Q: The target is a nuclear transport factor 2 family protein from Lactobacillales: MTEQLLEKHFRQVNRAMVDQDIDTLEVLLDKEMSLIHMTGYVQPKAEWLADIASGQMSYFSSTHEKVENVKIEGNRAKMTSYDLVEASIWGSTRHTWRLKMDVHFEKKDGDWKIVKQIASTF

The starting minibinder is: MKKYNLTESQKDAILFIEAFLRKMVETYGFTVDEEAYEEYVEKVVNGASPEELLEALKKILKQ

Predicted complex (target, then binder):
């Protein structure tokens, strides 16, 4: 139940990023969420959303493969998601990245929010 | 960039670093140290740790 909710939550984030649905992303992501890229660069939520809105990060599709290593401890949770994400990133050619995402959640006011996403490849 | 015998994961990492460097130059006005970039790519190919990659990345970007 909670594991399925967390997976659904992350899939909603991926759908919103593909749709450029900034309003939904604002709700699903914690105010201080950061996206840590595979280079180690820590991208703040506001920058990530601005890049999506401007098209500097253009997401064309997201295919969910699986989730594993789900841990839930009180108001904190984390999981690893494997997704194929087709995107053009900061002027790159359109490419499908094989993303291994370590996703961290905190439950705030009865709602789970993503507080951190750590990207690597698989 | 030299041609390496790369895994798919390594190809993805190298494509991403190229995009990342473009953002840093265009958005924040960094300049790229070409020798440090080549060292970074070599570390990716050789399976360097995330900590090593972060330190190597810092050498690439100068303002």
């Amino acid at each position: 139940m909670t594991e399925q909710l967390l997976e659904k939550h992350f899939r909603q984030v991926n759908r919103a990023m593909v749709d450029q649905d900034i309003d939904t992303l604002e709700v699903l992501l914690d105010k201080e969420m950061s996206l840590i890229h595979m280079t180690g660069y820590v991208q703040p939520k506001a920058e990530w959303l601005a890049d999506i809105a401007s098209g500097q990060m253009s997401y064309f599709s997201s295919t969910h493969e699986k989730v594993e290593n789900v841990k839930i401890e009180g108001n904190r949770a984390k999981m690893t998601s494997y997704d194929l994400v087709e995107a053009s990133i900061w002027g790159s050619t359109r490419h499908t990245w094989r993303l291994k995402m370590d996703v961290h959640f905190e439950k705030k006011d009865g709602d789970w929010k993503i507080v951190k996403q750590i990207a690597s490849t698989f | 960039m030299k041609k390496y015998n790369l895994t798919e994961s390594q190809k993805d990492a190298i494509l991403f670093i190229e995009a990342f460097l473009r953002k840093m130059v265009e958005t924040y006005g960094f300049t790229v140290d070409e020798e440090a970039y080549e060292e970074y790519v070599e570390k990716v190919v050789n399976g360097a740790s995330p900590e090593e990659l972060l330190e190597a990345l810092k050498k690439i970007l100068k303002q």

A: The structures here are computed, as is every effect on the interface, and none has been checked by experiment.

Q: The first design swaps Y28M in the binder's first helix, where the tyrosine hydrogen-bonds to the target's E47. What happens?

A: The predicted effect is neutral, so the starting design stays. Methionine finds no lasting partner, while binder F16 picks up target I89. The bond to E47 appears dispensable.

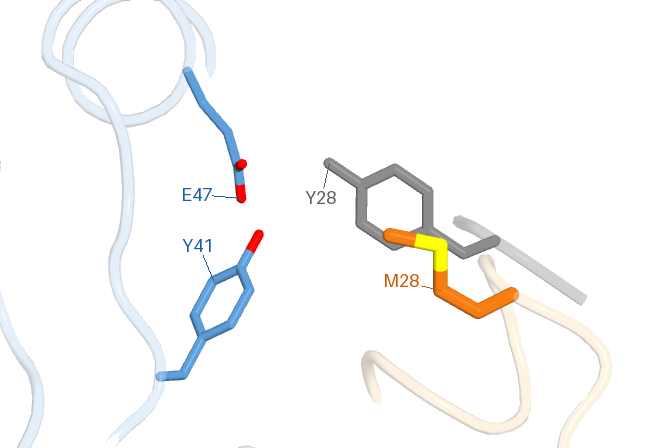
Y28M beside target Y41 and E47, with the old side chain in gray, the new one in orange and target residues in blue. Here and below, any dashes link polar atoms that lie close in one sampled model; the text goes by what most predictions agree on, which may be fewer bonds.

Q: What about A13I in helix 1 with L54R in helix 3? The alanine only grazes target M38 and T121, and the leucine just brushes T39.

A: Together they have a positive predicted effect, and both are kept. I13 rests against M38 and R54 against V42. Nearby contacts rearrange, with binder Y40 now hydrogen-bonding to the backbone of target T39. Larger side chains may fill spare room, but neither swap can be credited alone.

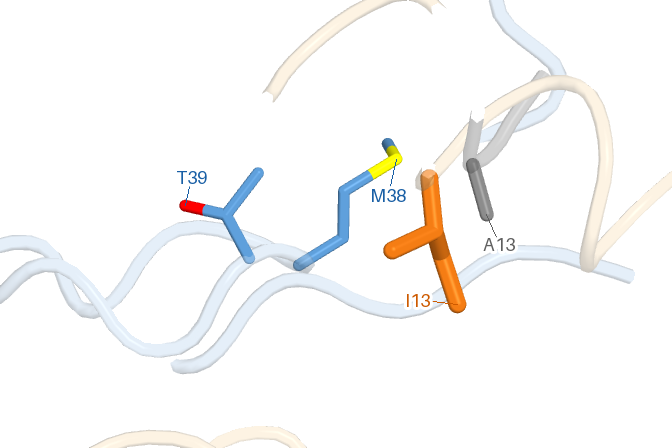
A13I with target M38 and T39.

Q: Next is K23Y in helix 1. The lysine forms a salt bridge with target D51 and lies against W90.

A: The predicted effect is positive, making this the best design so far. Tyrosine gives up the salt bridge, keeps W90 and adds Q56, while binder A19 touches target I89. A broad ring beside the tryptophan is probably worth more than a charge pair that water can compete for.

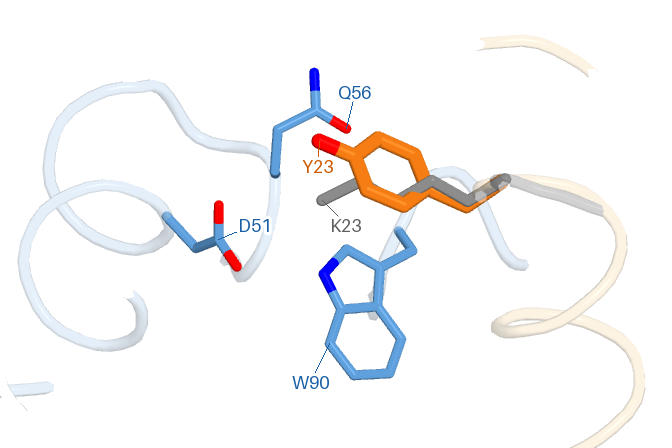
K23Y among target D51, Q56 and W90.

Q: Binder Y40, in helix 2, has that hydrogen bond to the T39 backbone. How does Y40N fare?

A: Its predicted effect is negative, so tyrosine stays. Asparagine makes no persistent contact, and binder I13 and I17 lose their hold on the target's M38–T39 loop. Although it can form hydrogen bonds, asparagine is probably too short to reach.

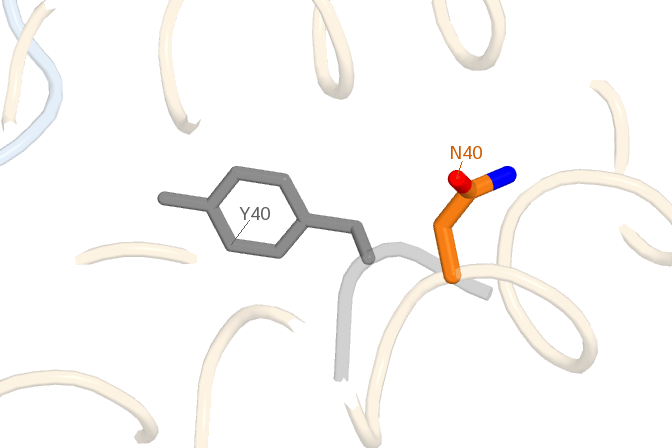
Y40N with the old binder overlaid on the new pose and no target residue near enough to draw.

Q: And S9L, early in helix 1, where serine hydrogen-bonds to target T121?

A: The predicted effect is strongly negative, and the swap is dropped. Leucine still touches T121 but cannot make the side-chain hydrogen bond. This spot seems to suit a small polar group better than greasy bulk.

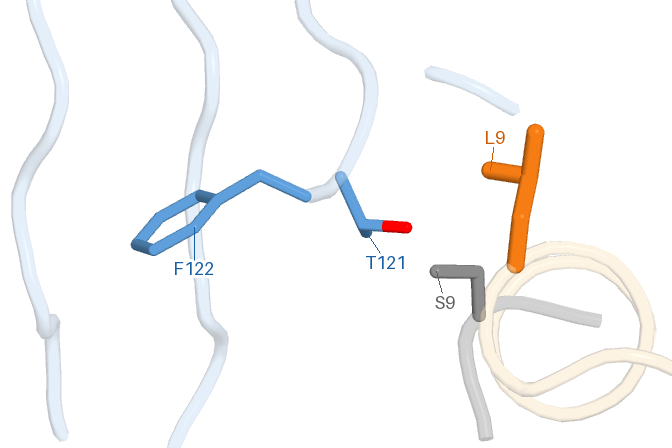
S9L near target T121 and F122.

Q: Now I13M and F20Y come together in helix 1. The isoleucine touches target M38 and T39, and the phenylalanine sits against Y41 and W90.

A: The pair has a large negative predicted effect, so neither is kept. M13 retains only M38, Y20 keeps the same aromatic neighbors, and binder L53 loses target T39. Losing isoleucine's branched shape or crowding in a hydroxyl could be responsible, but the two cannot be separated.

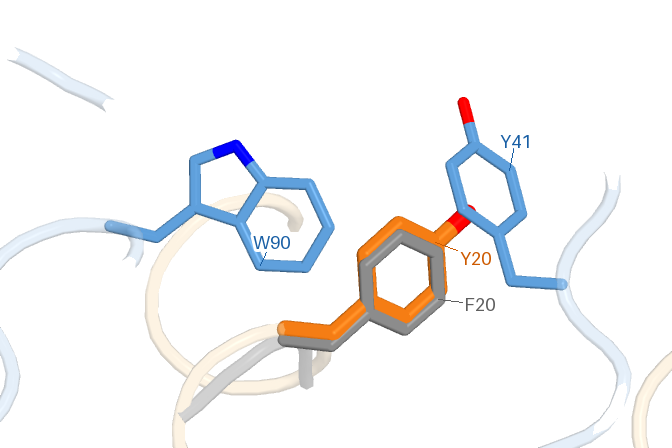
F20Y with target Y41 and W90.

Q: What does D12Y do? This helix 1 aspartate hydrogen-bonds to target H95 and lies against W97.

A: The predicted effect is sharply negative, and aspartate remains. Tyrosine still bonds to H95 and spreads over H95, W97 and T121, so the contacts alone do not explain the drop. Perhaps the site needs a compact side chain or the negative charge.

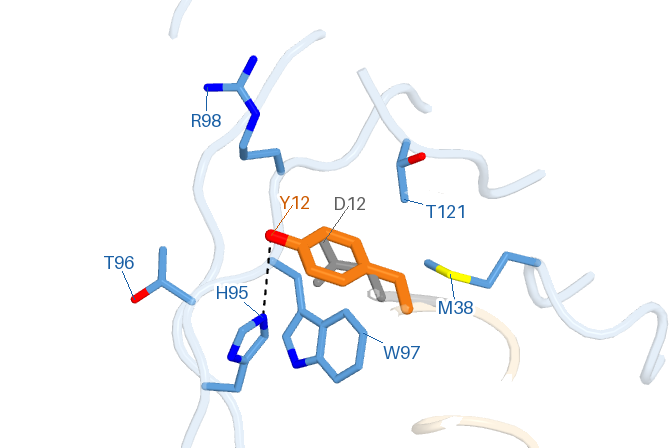
D12Y surrounded by target M38, H95, T96, W97, R98 and T121.

Q: Another design combines S9L with F16Y, also in helix 1. S9 bonds to target T121, while F16 nestles among H37, M38, T39, I89, W90 and W97.

A: Here the predicted effect is strongly negative, and both are discarded. L9 touches T121 and F122 without the hydrogen bond. Y16 keeps the ring's neighbors and adds a bond to H37. Since S9L alone does comparable harm, this says little about F16Y, except that it does not rescue the design.

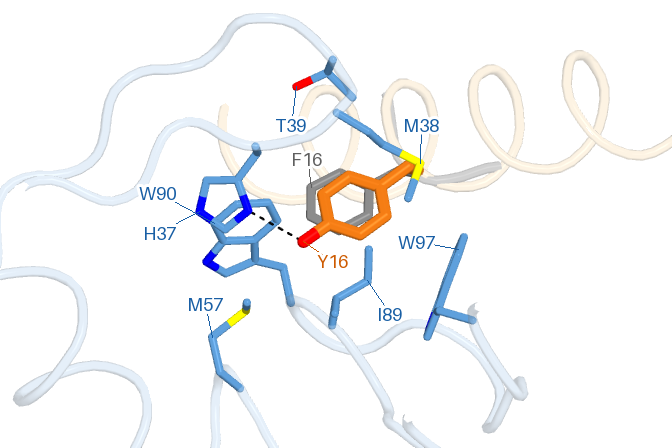
F16Y among target H37, M38, T39, I89, W90 and W97.

Q: In helix 3, binder R54 now lies along target G40 and V42. What comes of R54N?

A: The prediction is essentially unchanged, so arginine stays. Asparagine loses V42 but still touches G40 and hydrogen-bonds to its backbone. The trade looks even, suggesting that positive charge is not essential here.

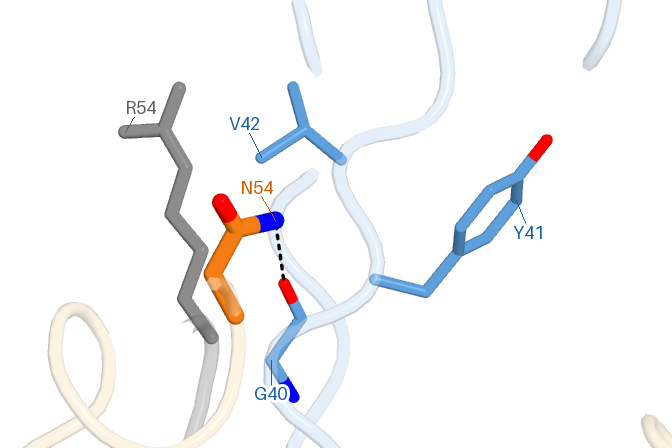
R54N beside target G40, Y41 and V42.

Q: Then L15R, in helix 1, where leucine leans on target H95 and W97?

A: A positive predicted effect makes this the best design so far. Arginine keeps both neighbors, while binder Y40 and P50 gain contact with target T39 and M38, respectively. Arginine's flat, charged tip often pairs well with aromatic rings, which may help, though its unchanged partners leave the reason uncertain.

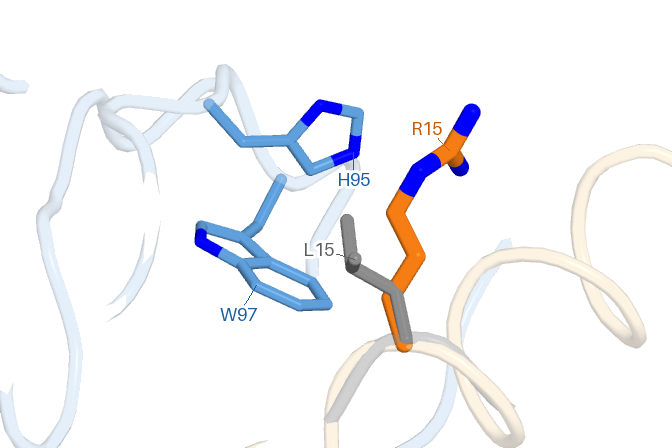
L15R against target H95 and W97.

Q: How about T7N with F16Q? T7, in the loop before helix 1, has no regular partner on the target. F16 still occupies the site lined by H37, M38, T39, I89, W90 and W97.

A: The predicted effect is positive, and both carry forward. N7 also stays clear of the target. Q16 keeps all those neighbors except H37, while binder I13 loses T39 and A19 loses I89. The site evidently accepts a slimmer, polar side chain, but the contacts neither explain the gain nor show which swap provides it.

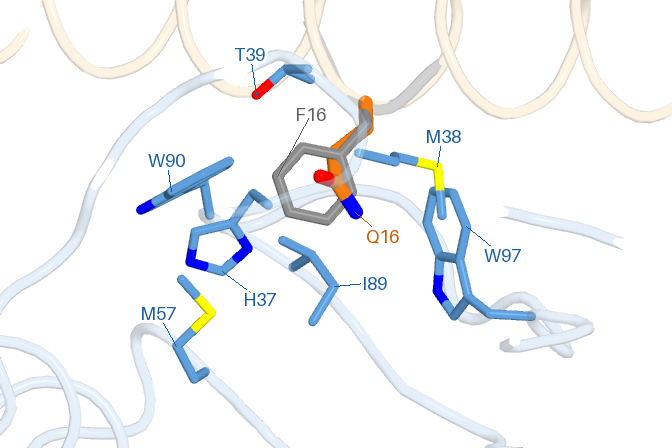
F16Q among target H37, M38, T39, I89, W90 and W97.

Q: Binder L57, in helix 3, rests on target Y41. What is the effect of L57Y?

A: It is predicted to be negative, so leucine is retained. Tyrosine touches G40 as well as Y41, but binder P50 loses target M38. The larger ring may nudge helix 3 out of its fit.

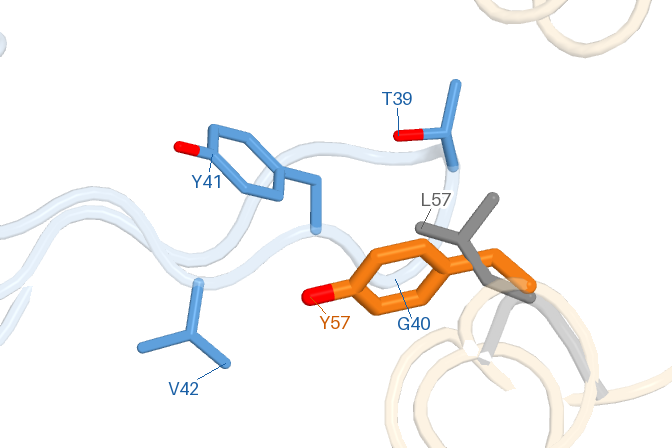
L57Y alongside target T39, G40, Y41 and V42.

Q: And M24F? This helix 1 methionine currently makes no consistent contact with the target.

A: The predicted effect is neutral, and the best design so far stands. Phenylalanine reaches target Y41, but binder F20 and L57 already touch that ring, so more coverage may add little.

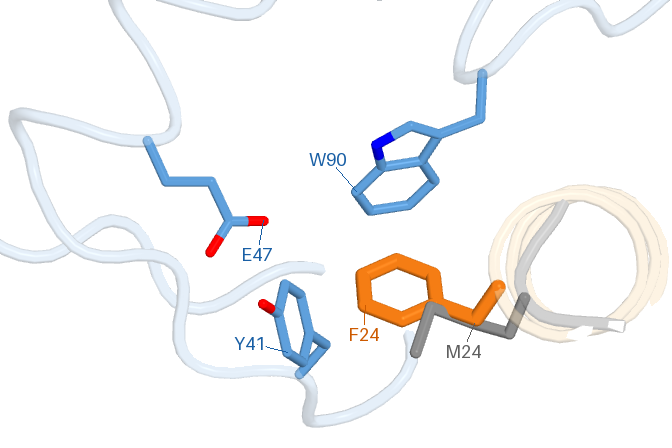
M24F near target Y41, E47 and W90.

Q: Next come A19M in helix 1 and P50M in helix 3. The alanine skims target I89, W90 and S92, and the proline touches M38 and I118.

A: They make no appreciable difference to the prediction and are left behind. M19 reaches S92, and M50 keeps M38 while trading I118 for I36. Target T39 gains binder I13 but loses L53. These exchanges may simply balance out.

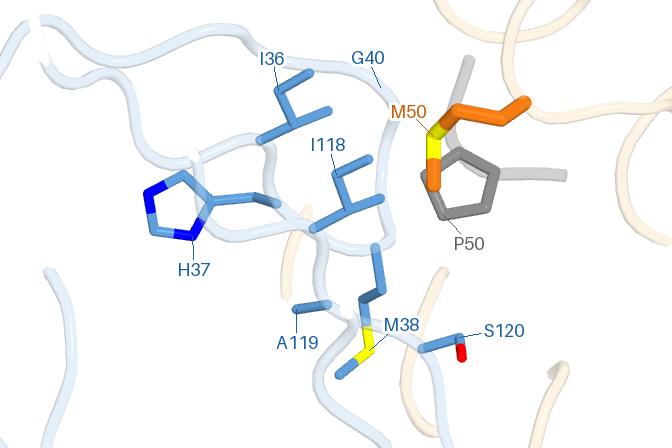
P50M near target I36, H37, M38, G40 and I118.

Q: What happens with F20G, where the helix 1 ring lies against target Y41 and W90?

A: The predicted effect is negative, and F20 stays. Glycine hardly reaches W90 and loses Y41, and binder Q16 also slips off W90. Removing the ring probably leaves a gap, and glycine tends to loosen a helix.

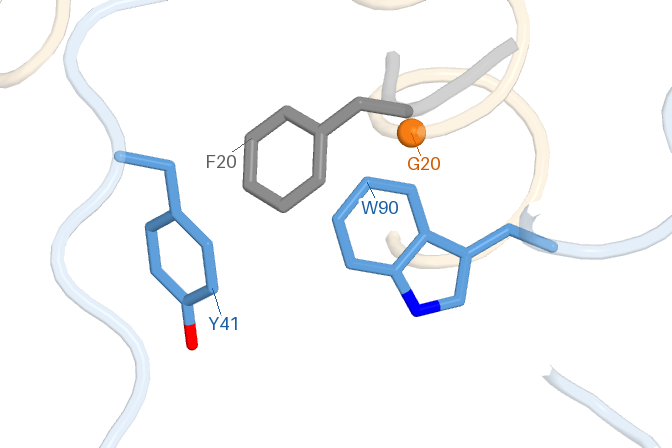
F20G with target Y41 and W90.

Q: What about I17L in helix 1 with P50L in helix 3? The isoleucine touches target T39, and the proline sits against M38 and I118.

A: Their predicted effect is positive, and both are kept. L17 only brushes T39, while L50 covers I36, M38 and G40. Binder I13 regains T39, though L53 loses it and Q16 loses M38. Leucine may fit this hydrophobic patch well, but methionine reaches much of it without a net gain, and each comes with a second swap, so the credit stays shared.

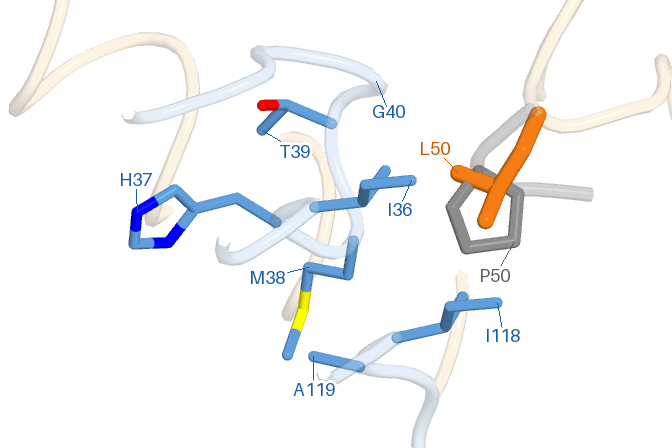
P50L near target I36, H37, M38, T39, G40 and I118.

Q: Which design is best overall?

A: That last one, carrying T7N, A13I, L15R, F16Q, I17L, K23Y, P50L and L54R. It is predicted to be far better than the start, and its interface is modelled with confidence.

Its sequence is: MKKYNLNESQKDIIRQLEAFLRYMVETYGFTVDEEAYEEYVEKVVNGASLEELREALKKILKQ

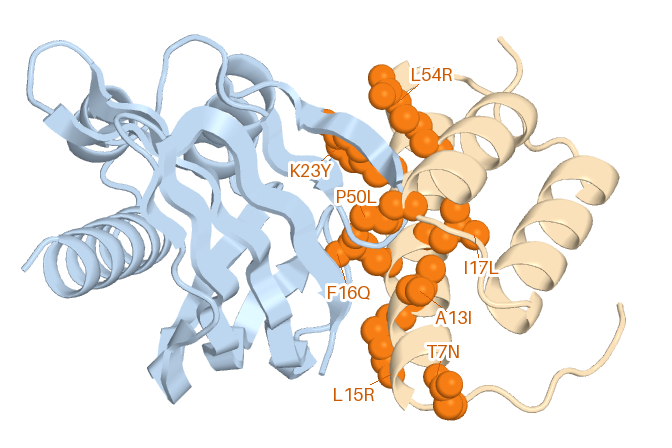
The final complex, with the target in pale blue, the binder in pale orange and side chains that differ from the start as orange spheres.

Q: So what does this target want from a binder?

A: The predictions favor small polar side chains early in helix 1, with binder S9 bonding to target T121 and D12 to H95. Beside them, arginine is preferred to leucine at 15, where it lies against H95 and W97 and bonds to H95 in the final model. Farther along, they favor aromatic rings, with F20 against target Y41 and W90, and Y23 against W90 and Q56. Position 16 can be glutamine despite its aromatic neighbors.

Around the target's stretch from I36 to V42, the favored design uses aliphatic side chains at binder positions 13, 50 and 57, plus Y40, which is long enough to bond to the T39 backbone. Support for I13 and L50 comes only from paired swaps. Positions 24, 28 and 54 appear tolerant.

The predictions disfavor leucine at 9, tyrosine at 12 or 57, shortening Y40, removing the F20 ring, and combining I13M with F20Y. Extra contacts alone are a poor guide, since several bulkier side chains touch more of the target with a neutral or negative predicted effect.